The target was a bacterial 7-carboxy-7-deazaguanine synthase, and the starting design was a 94-residue minibinder. All structures and outcomes here were computed by a structure prediction model, and none was tested experimentally.

Target: MKVTEIYASLQGETTHAGRPSVLVRFTGCSLRCRYCDTAYAFYGGEESAPEEVADAVRAYGIGLVLLTGGEPLEQVELARLVSILLDRGHEVLIETGGHRPIAGIDSRAIKIVDVKCPGSGHDADVLWENFEALGPRDEIKFVLTGRADYEWAKETLRSRLGRWRGTVLFSAAEKRLAPADLAAWILEDRLPVRLQIQLHKVLWPDRDRGV

Starting design: MKLSDLFEFIKEDMEGKNAFDRETKIGANTIYEASVEKPDGTRWVVFVKANPKKKKYRVAIMEDSEDAEPEEFKSNSLEDIYERVKKKLKEVLS

Folding the sequences together gives this model.
């Protein structure tokens, strides 16, 4: 597995925001989103065995583990790492861009699945069958660059995700959409979604990484 | 020279606005990451990937932007990596 970084922080997003976690950032993604704030994750990292990664995570003494990156599902041995972490008693969150199958991921893991909006340049890469396999603890995430993405996300919720009753997260893409504008739109439409703000941006506004 | 000497040099050379560094150890591998914001607002990142036991050293240096491509170095000599990193950081951070 190619890992860019491992560190302890507070979970910045999802319904788990504010919980202490160990973040594992994997190297590489086949998508290059226009607003990607982790572009550095495409080029860093070193090959490590899943067992070595799990041992490095255990050393932090924290129960919650976030697997993110680039794209964790592009790591051939992700399922092996997830199994080890879960068997050791960790709670595991997996953030994915939604362009790789989530089938075969241990159902004990919580999946945070992105729906790529047109503003990302990758809305055609969304693998819609992933959203039929989600369980009640899983979460759906939209990152929005502006009003066009917001209207697209509303229609997508109705037309493709109309049976989903779990958490839906809306985030404003940094430097593309003000979170206050997104909040106003959600309230005006009474849209049953959760606005999320990257908690680390509030806590450490002058830090771009490592939080 | 030791691997820690290289990391200390990079950390000192990359001091500035929003400076950050982190060392991650996974088995016999060490990953070192450092970044800093230049006065013009551009951010630069260095990655060092080291297996000292196998004498395998890799470095990537890049601007942290959507269109950036890294300059990558590979060597079995820590001293060679140090000299190449020193030269490149002087070029991009000056």
């Amino acid at each position: 597995m190619k890992v860019t970084e491992i560190y302890a922080s507070l979970q910045g997003e999802t319904t788990h925001a504010g919980r202490p976690s160990v973040l594992v950032r994997f190297t590489g993604c086949s998508l290059r989103c226009r607003y990607c704030d982790t572009a550095y994750a495409f080029y860093g990292g070193e090959e490590s065995a899943p067992e070595e990664v799990a041992d490095a995570v255990r050393a932090y003494g924290i129960g919650l583990v976030l697997l993110t990156g680039g794209e964790p599902l592009e790591q051939v041995e992700l399922a092996r790492l997830v199994s080890i972490l879960l068997d050791r008693g960790h709670e595991v969150l997996i953030e994915t861009g939604g362009h790789r199958p989530i089938a075969g991921i241990d159902s004990r893991a919580i999946k945070i699945v992105d729906v790529k909006c047109p503003g990302s340049g990758h809305d055609a890469d969304v693998l819609w069958e992933n959203f039929e396999a989600l369980g009640p603890r899983d979460e759906i995430k939209f990152v929005l660059t502006g009003r066009a993405d917001y209207e697209w996300a509303k229609e997508t919720l109705r037309s493709r995700l109309g049976r989903w009753r779990g958490t839906v997260l809306f985030s404003a893409a940094e430097k593309r959409l003000a979170p206050a504008d997104l909040a106003a739109w959600i309230l005006e439409d009474r849209l049953p979604v959760r606005l999320q703000i990257q908690l680390h941006k509030v806590l450490w506004p002058d830090r771009d990484r490592g939080v | 020279m030791k691997l820690s000497d290289l990391f200390e040099f990079i950390k000192e050379d990359m001091e500035g606005k929003n400076a950050f560094d982190r060392e991650t150890k996974i088995g016999a591998n060490t990953i070192y990451e450092a970044s800093v914001e230049k006065p013009d607002g551009t951010r630069w990142v260095v990655f060092v990937k080291a297996n000292p036991k196998k004498k395998k050293y890799r470095v990537a240096i890049m601007e942290d932007s959507e269109d950036a491509e890294p300059e990558e170095f590979k060597s079995n000599s820590l001293e060679d990596i140090y000299e190449r990193v020193k030269k490149k950081l002087k070029e991009v951070l000056s």

The binder lay against the target with a four-stranded sheet. Strand 1 followed target residues V3 to Y7, with binder I26 in a mostly hydrophobic patch between that strand and a helix. The other strands faced the target's stretch from Y40 to E46, while binder N18, F20, E33 and R43 met its C-terminal tail.

## Candidate 1: N18Y/R22T/I31V/S65F

Binder N18 touched target D206, and R22 on strand 1 formed a salt bridge with target E5 and contacted Y7 and G210. Binder I31 rested on target E46, while S65 grazed A39. Predicted affinity decreased sharply. The model could not place the binder reliably, so no single mutation could be blamed.

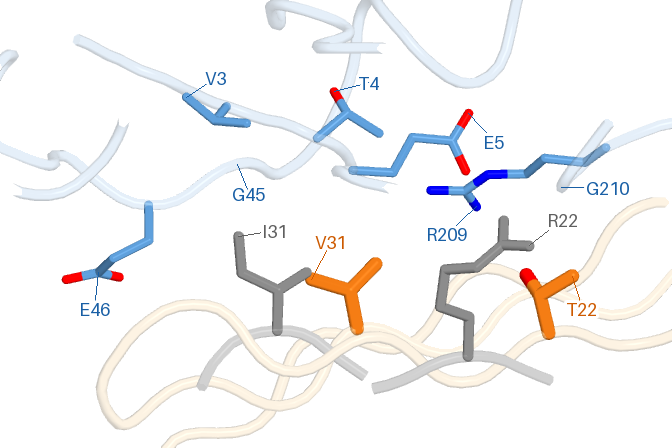
R22T and I31V near target V3, T4, E5, E46, R209 and G210, with old side chains in gray, new ones in orange and target residues in blue. Throughout, dashed lines are the polar contacts of just the one model drawn; the description keeps to bonds found in a majority of the models.

## Candidate 2: A68G

Binder A68, in a loop, only brushed target Y43. The candidate scored level with the starting design and was not kept. Glycine made the same faint contact, suggesting that the methyl group added little.

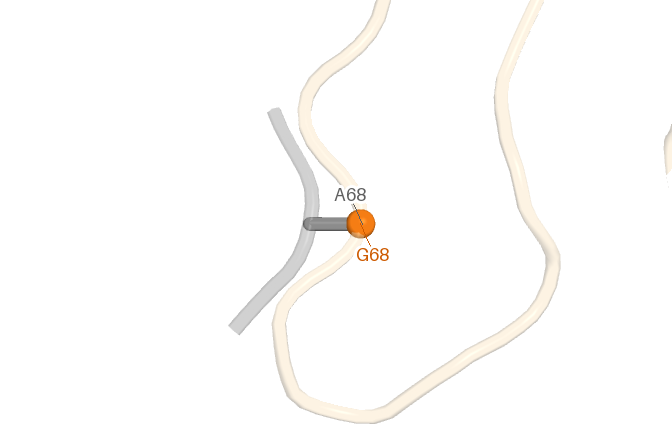
A68G, with no target residue close enough to draw.

## Candidate 3: E66D

Binder loop residue E66 lay against target R34 and paired with R176. Predicted affinity was essentially unchanged, and the starting design stayed. The shorter aspartate lost the salt bridge and only skimmed target R32 and R34, so that ion pair was probably dispensable.

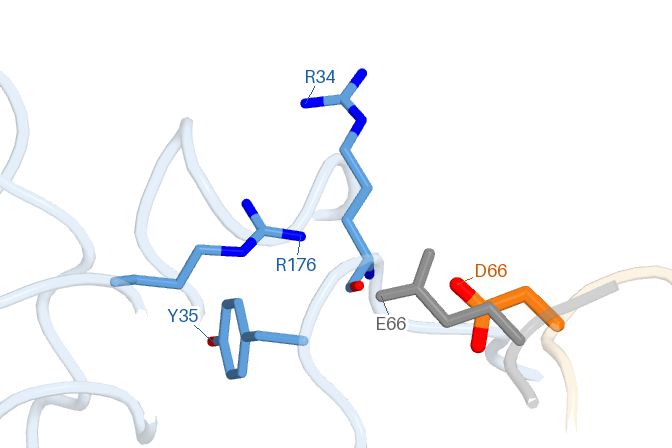
E66D with target R34, Y35 and R176.

## Candidate 4: F20D/I26N/R58K

Binder F20 covered target R209 and G210, I26 sat among V3, I6, S48, E52 and V53, and R58 on strand 4 paired with E46. The candidate was predicted to bind far worse, and its position was uncertain. Making two hydrophobic contacts polar was a plausible cause, though the lysine may have contributed.

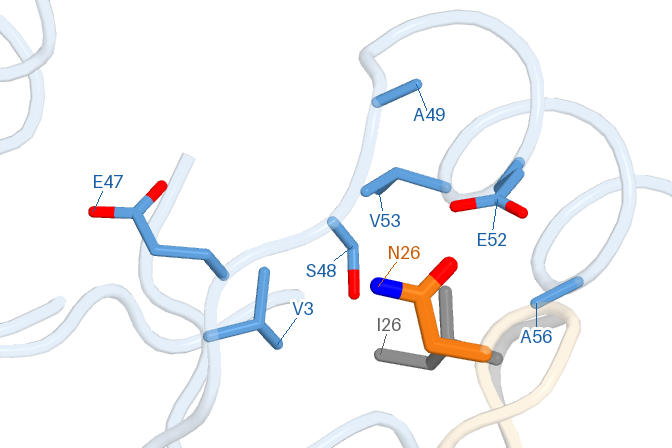
I26N laid onto the earlier pose, with target V3, S48, E52, V53 and A56.

## Candidate 5: R22K/E33M/F47M

Binder R22 paired with target E5, while E33 on strand 2 paired with R209 but lay near the like-charged E5. Binder F47 on strand 3 contacted target T4, Y40 and G44. This combination underperformed in silico. No dependable pose emerged to explain why.

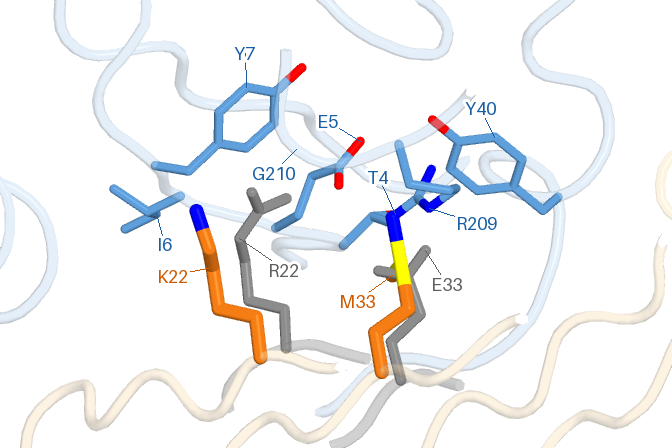
E33M and R22K with target T4, E5, Y7, Y40 and R209.

## Candidate 6: A68Q

Binder A68 again had only its marginal contact with target Y43. The candidate outperformed the starting design in silico and became the best design so far. Glutamine also hardly reached Y43, so its own contacts did not explain the gain. Elsewhere, binder N29 gained a hydrogen bond to target S48, K49 gained one to the Y43 backbone, and I31 reached V3, while a few packing contacts were lost.

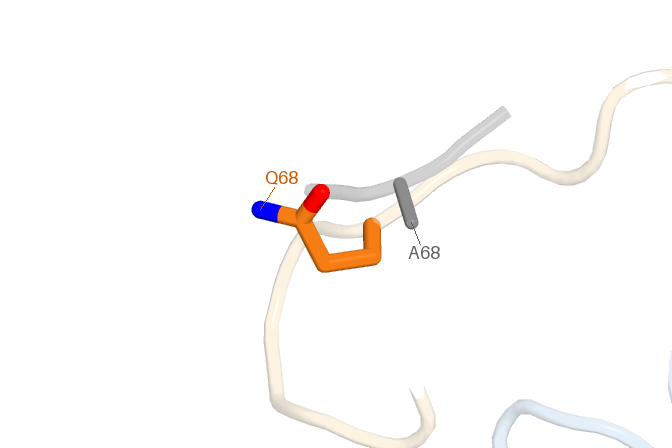
A68Q, with no target residue near enough to show.

## Candidate 7: R22G/I26L/E33K

Binder R22 and E33 held salt bridges to target E5 and R209, respectively, and I26 nestled against V3, I6, E52 and V53. The candidate scored far below the best design so far. The binder shifted: G22 had no steady contact, and L26 touched only target V3 and S48. Binder K33 paired with target E5 and hydrogen-bonded to Y40, but this apparently could not offset the loosened strand 1.

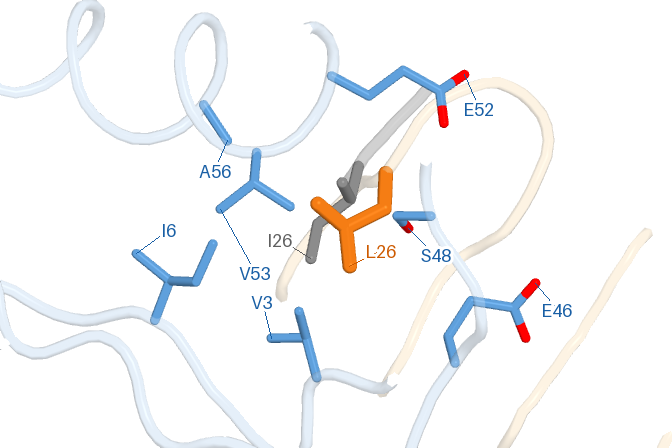
I26L with target V3, I6, S48, E52 and V53.

## Candidate 8: I31Y/E33F/R58K/M62F

Binder I31 contacted target V3 and T4, and E33 paired with R209. On strand 4, binder R58 only grazed target G44 and G45, and M62 leaned on Y40 and Y43. A large decrease in predicted affinity followed, with no settled pose. Three new aromatic rings may have overcrowded the face of the sheet.

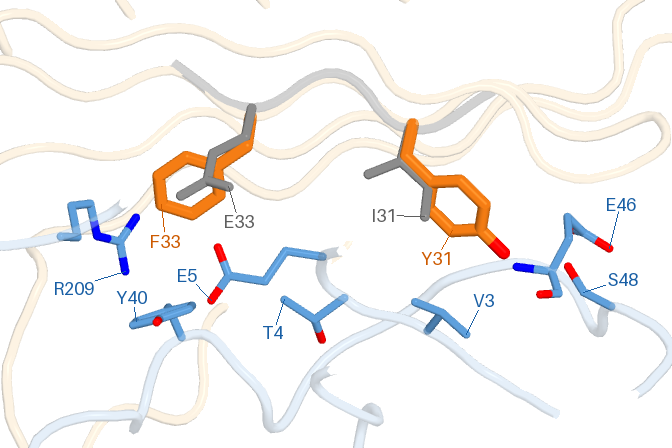
E33F and I31Y laid onto the earlier pose, with target V3, T4, E5, Y40 and R209.

## Candidate 9: N18V/R22H/I31V

Binder N18 hydrogen-bonded to the backbone of target D206, R22 engaged E5, Y7 and G210, and I31 lay on V3 and T4. The candidate underperformed badly in silico. Its placement was too uncertain to reveal which mutation mattered.

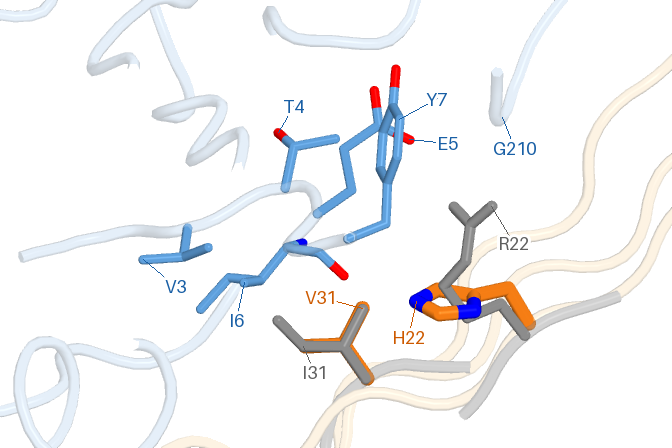
R22H and I31V laid onto the earlier pose, with target V3 to Y7 and G210.

## Candidate 10: R22K/E33G/E66G

Binder R22, E33 and E66 formed salt bridges with target E5, R209 and R176, respectively. This variant was predicted to bind much worse, again without a trustworthy pose. Glycine tends to destabilize sheets, so E33G may have weakened strand 2, but it was not tested alone.

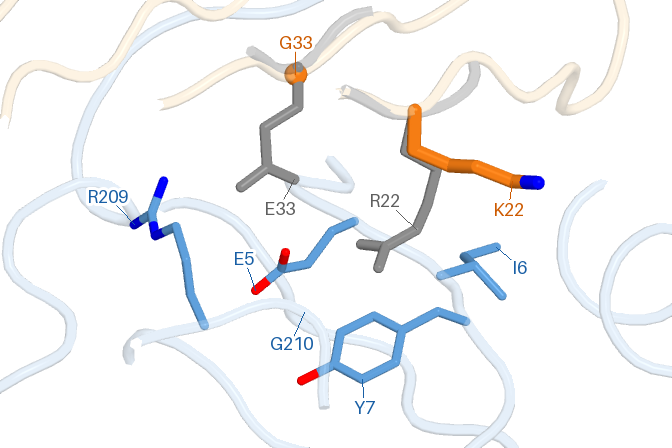
R22K and E33G laid onto the earlier pose, with target E5, Y7, R209 and G210.

## Candidate 11: R22I/E33S/D64I/I81L

Binder R22 paired with target E5, and both E33 and loop residue D64 paired with R209. Binder I81, in helix 2, had no steady target contact. Predicted affinity increased, and all four mutations were carried forward.

Binder I22 rested on target Y7, S33 hydrogen-bonded to R209, and I64 met A39 and Y40, while L81 stayed off the interface. Those salt bridges were therefore replaceable in this combination. Isoleucine suits a strand and packs well against a ring, and serine may have helped by keeping a bond to R209 without putting a negative charge beside E5. No mutation could be credited individually.

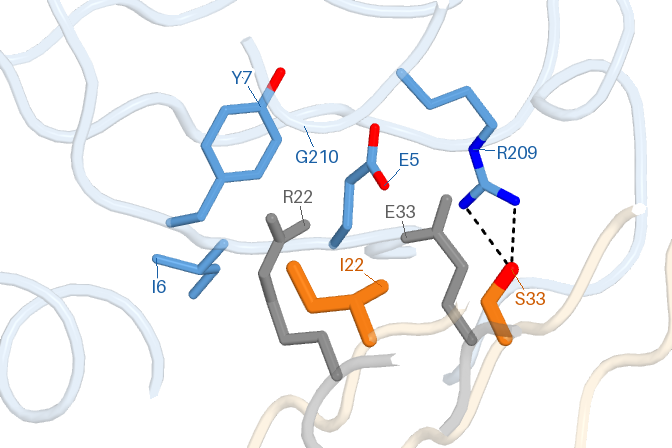
R22I and E33S with target E5, I6, Y7, R209 and G210.

## Candidate 12: I26V/R58E/D67Y/Q68V

Binder I26 filled its patch on target V3, I6, E52 and V53, and R58 paired with E46. In the binder's loop, D67 paired with target R32 and Q68 brushed Y43. The candidate fell far below the best design so far in score, and the model found no reliable placement. Possible causes included a less filled patch, a lost ion pair with R32, and repulsion between binder E58 and target E46.

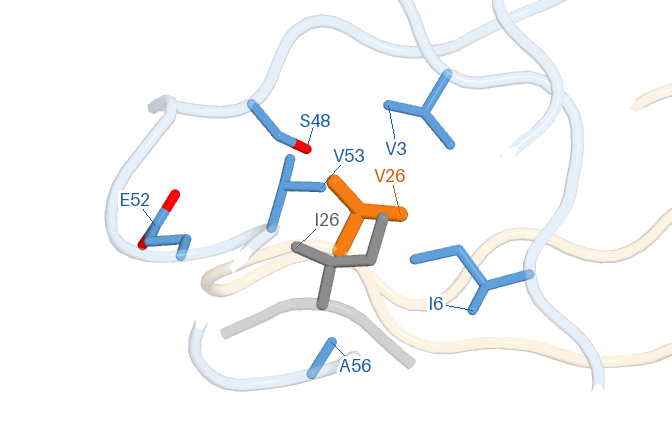
I26V laid onto the earlier pose, with target V3, I6, E52 and V53.

## Candidate 13: N18D

Binder loop residue N18 now lay against target D208. The mutation was predicted to make binding worse. Aspartate kept the contact but placed a negative charge next to D208, making repulsion the likely reason.

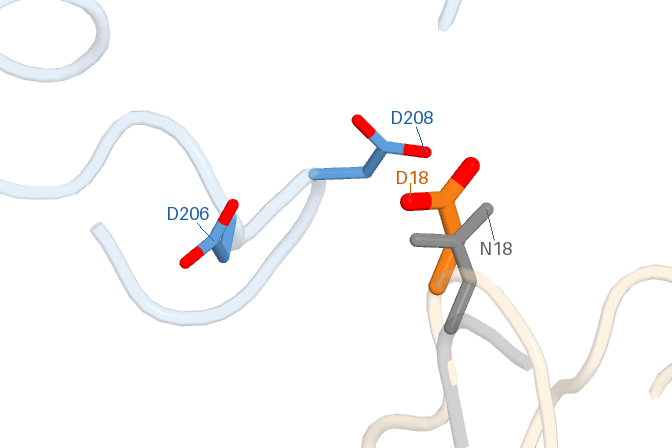
N18D with target D206 and D208.

## Candidate 14: L3A/A34F/K49H

Binder L3, in helix 1, had no steady target contact. Binder A34 on strand 2 skimmed target R209, and K49 on strand 3 touched E46. The candidate scored above the best design so far and replaced it.

Binder H49 lay on target G45 and hydrogen-bonded to E46, whereas A3 and F34 added no real contact. Binder I22 also reached target E5 and R209, and F20 traded R209 for R207. The histidine offered the most direct explanation, although the other two mutations could have acted through the fold.

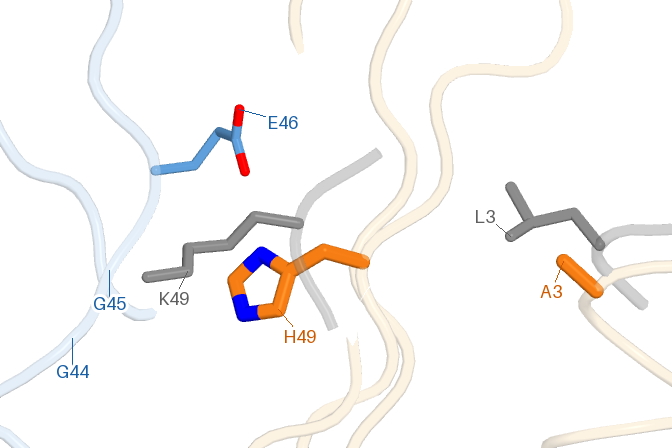
K49H and L3A, with target G44, G45 and E46.

## Candidate 15: F20I/S35R/R58E/M62I

Binder F20 covered target R207 and G210, and S35 on strand 2 hydrogen-bonded to D208. Binder R58 held target E46 and the G45 backbone, and M62 rested on Y40. Predicted affinity decreased steeply.

Binder I20 retained only target R207, I62 hardly reached Y40 or Y43, and E58 lost steady contact. Binder R35 paired with target E5 but sat near the positive R209. Thinner packing and mismatched charges probably outweighed the new contacts.

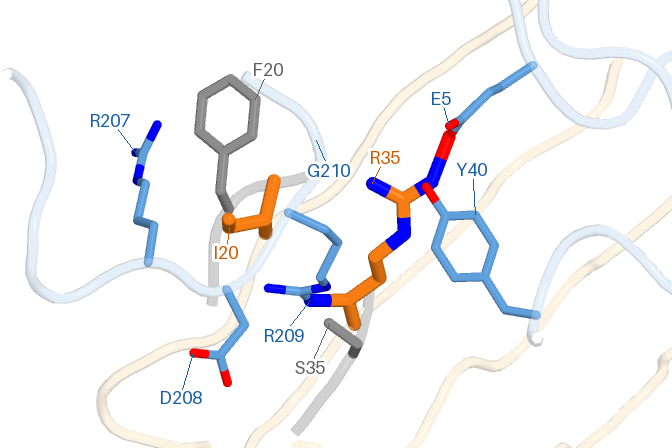
S35R and F20I with target E5, Y40 and R207 to G210.

## The resulting design

Candidate 14 was the best overall, carrying L3A/R22I/E33S/A34F/K49H/D64I/A68Q/I81L. It was predicted to bind far better than the starting design, with a confidently modelled interface.

Final design: MKASDLFEFIKEDMEGKNAFDIETKIGANTIYSFSVEKPDGTRWVVFVHANPKKKKYRVAIMEISEDQEPEEFKSNSLEDLYERVKKKLKEVLS

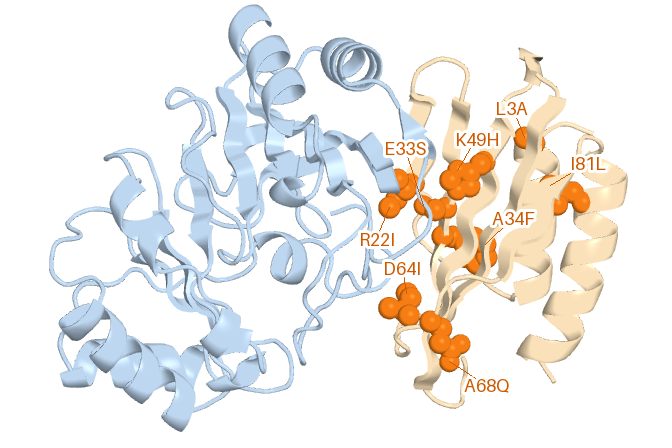
The final complex, with the target in pale blue, the binder in pale orange and side chains that differ from the start as orange spheres.

## What the target wants

The predictions favored a largely hydrophobic strand 1 along the target's N-terminal strand. Binder I22 lay against target Y7, T24 hydrogen-bonded to the I6 backbone, and I26 sat among V3, I6 and E52. Binder F20, F47 and M62 added bulky nonpolar contacts with target R207, T4 and Y40, respectively.

Around this packing, the predictions favored small hydroxyl side chains at binder positions 33 and 35, bonding to target R209 and D208. They also favored complementary polar groups: binder R43 with target D208, H49 and R58 with E46, and D67 with R32. The salt bridge from binder position 66 appeared optional.

The clearest thing to avoid was an acid at binder position 18, beside target D208. Every candidate that altered binder F20, I26, I31, R58 or M62 also scored far lower, as did those with glycine at position 22 or 33. Those mutations always came in groups, so they are cautions rather than individually established rules.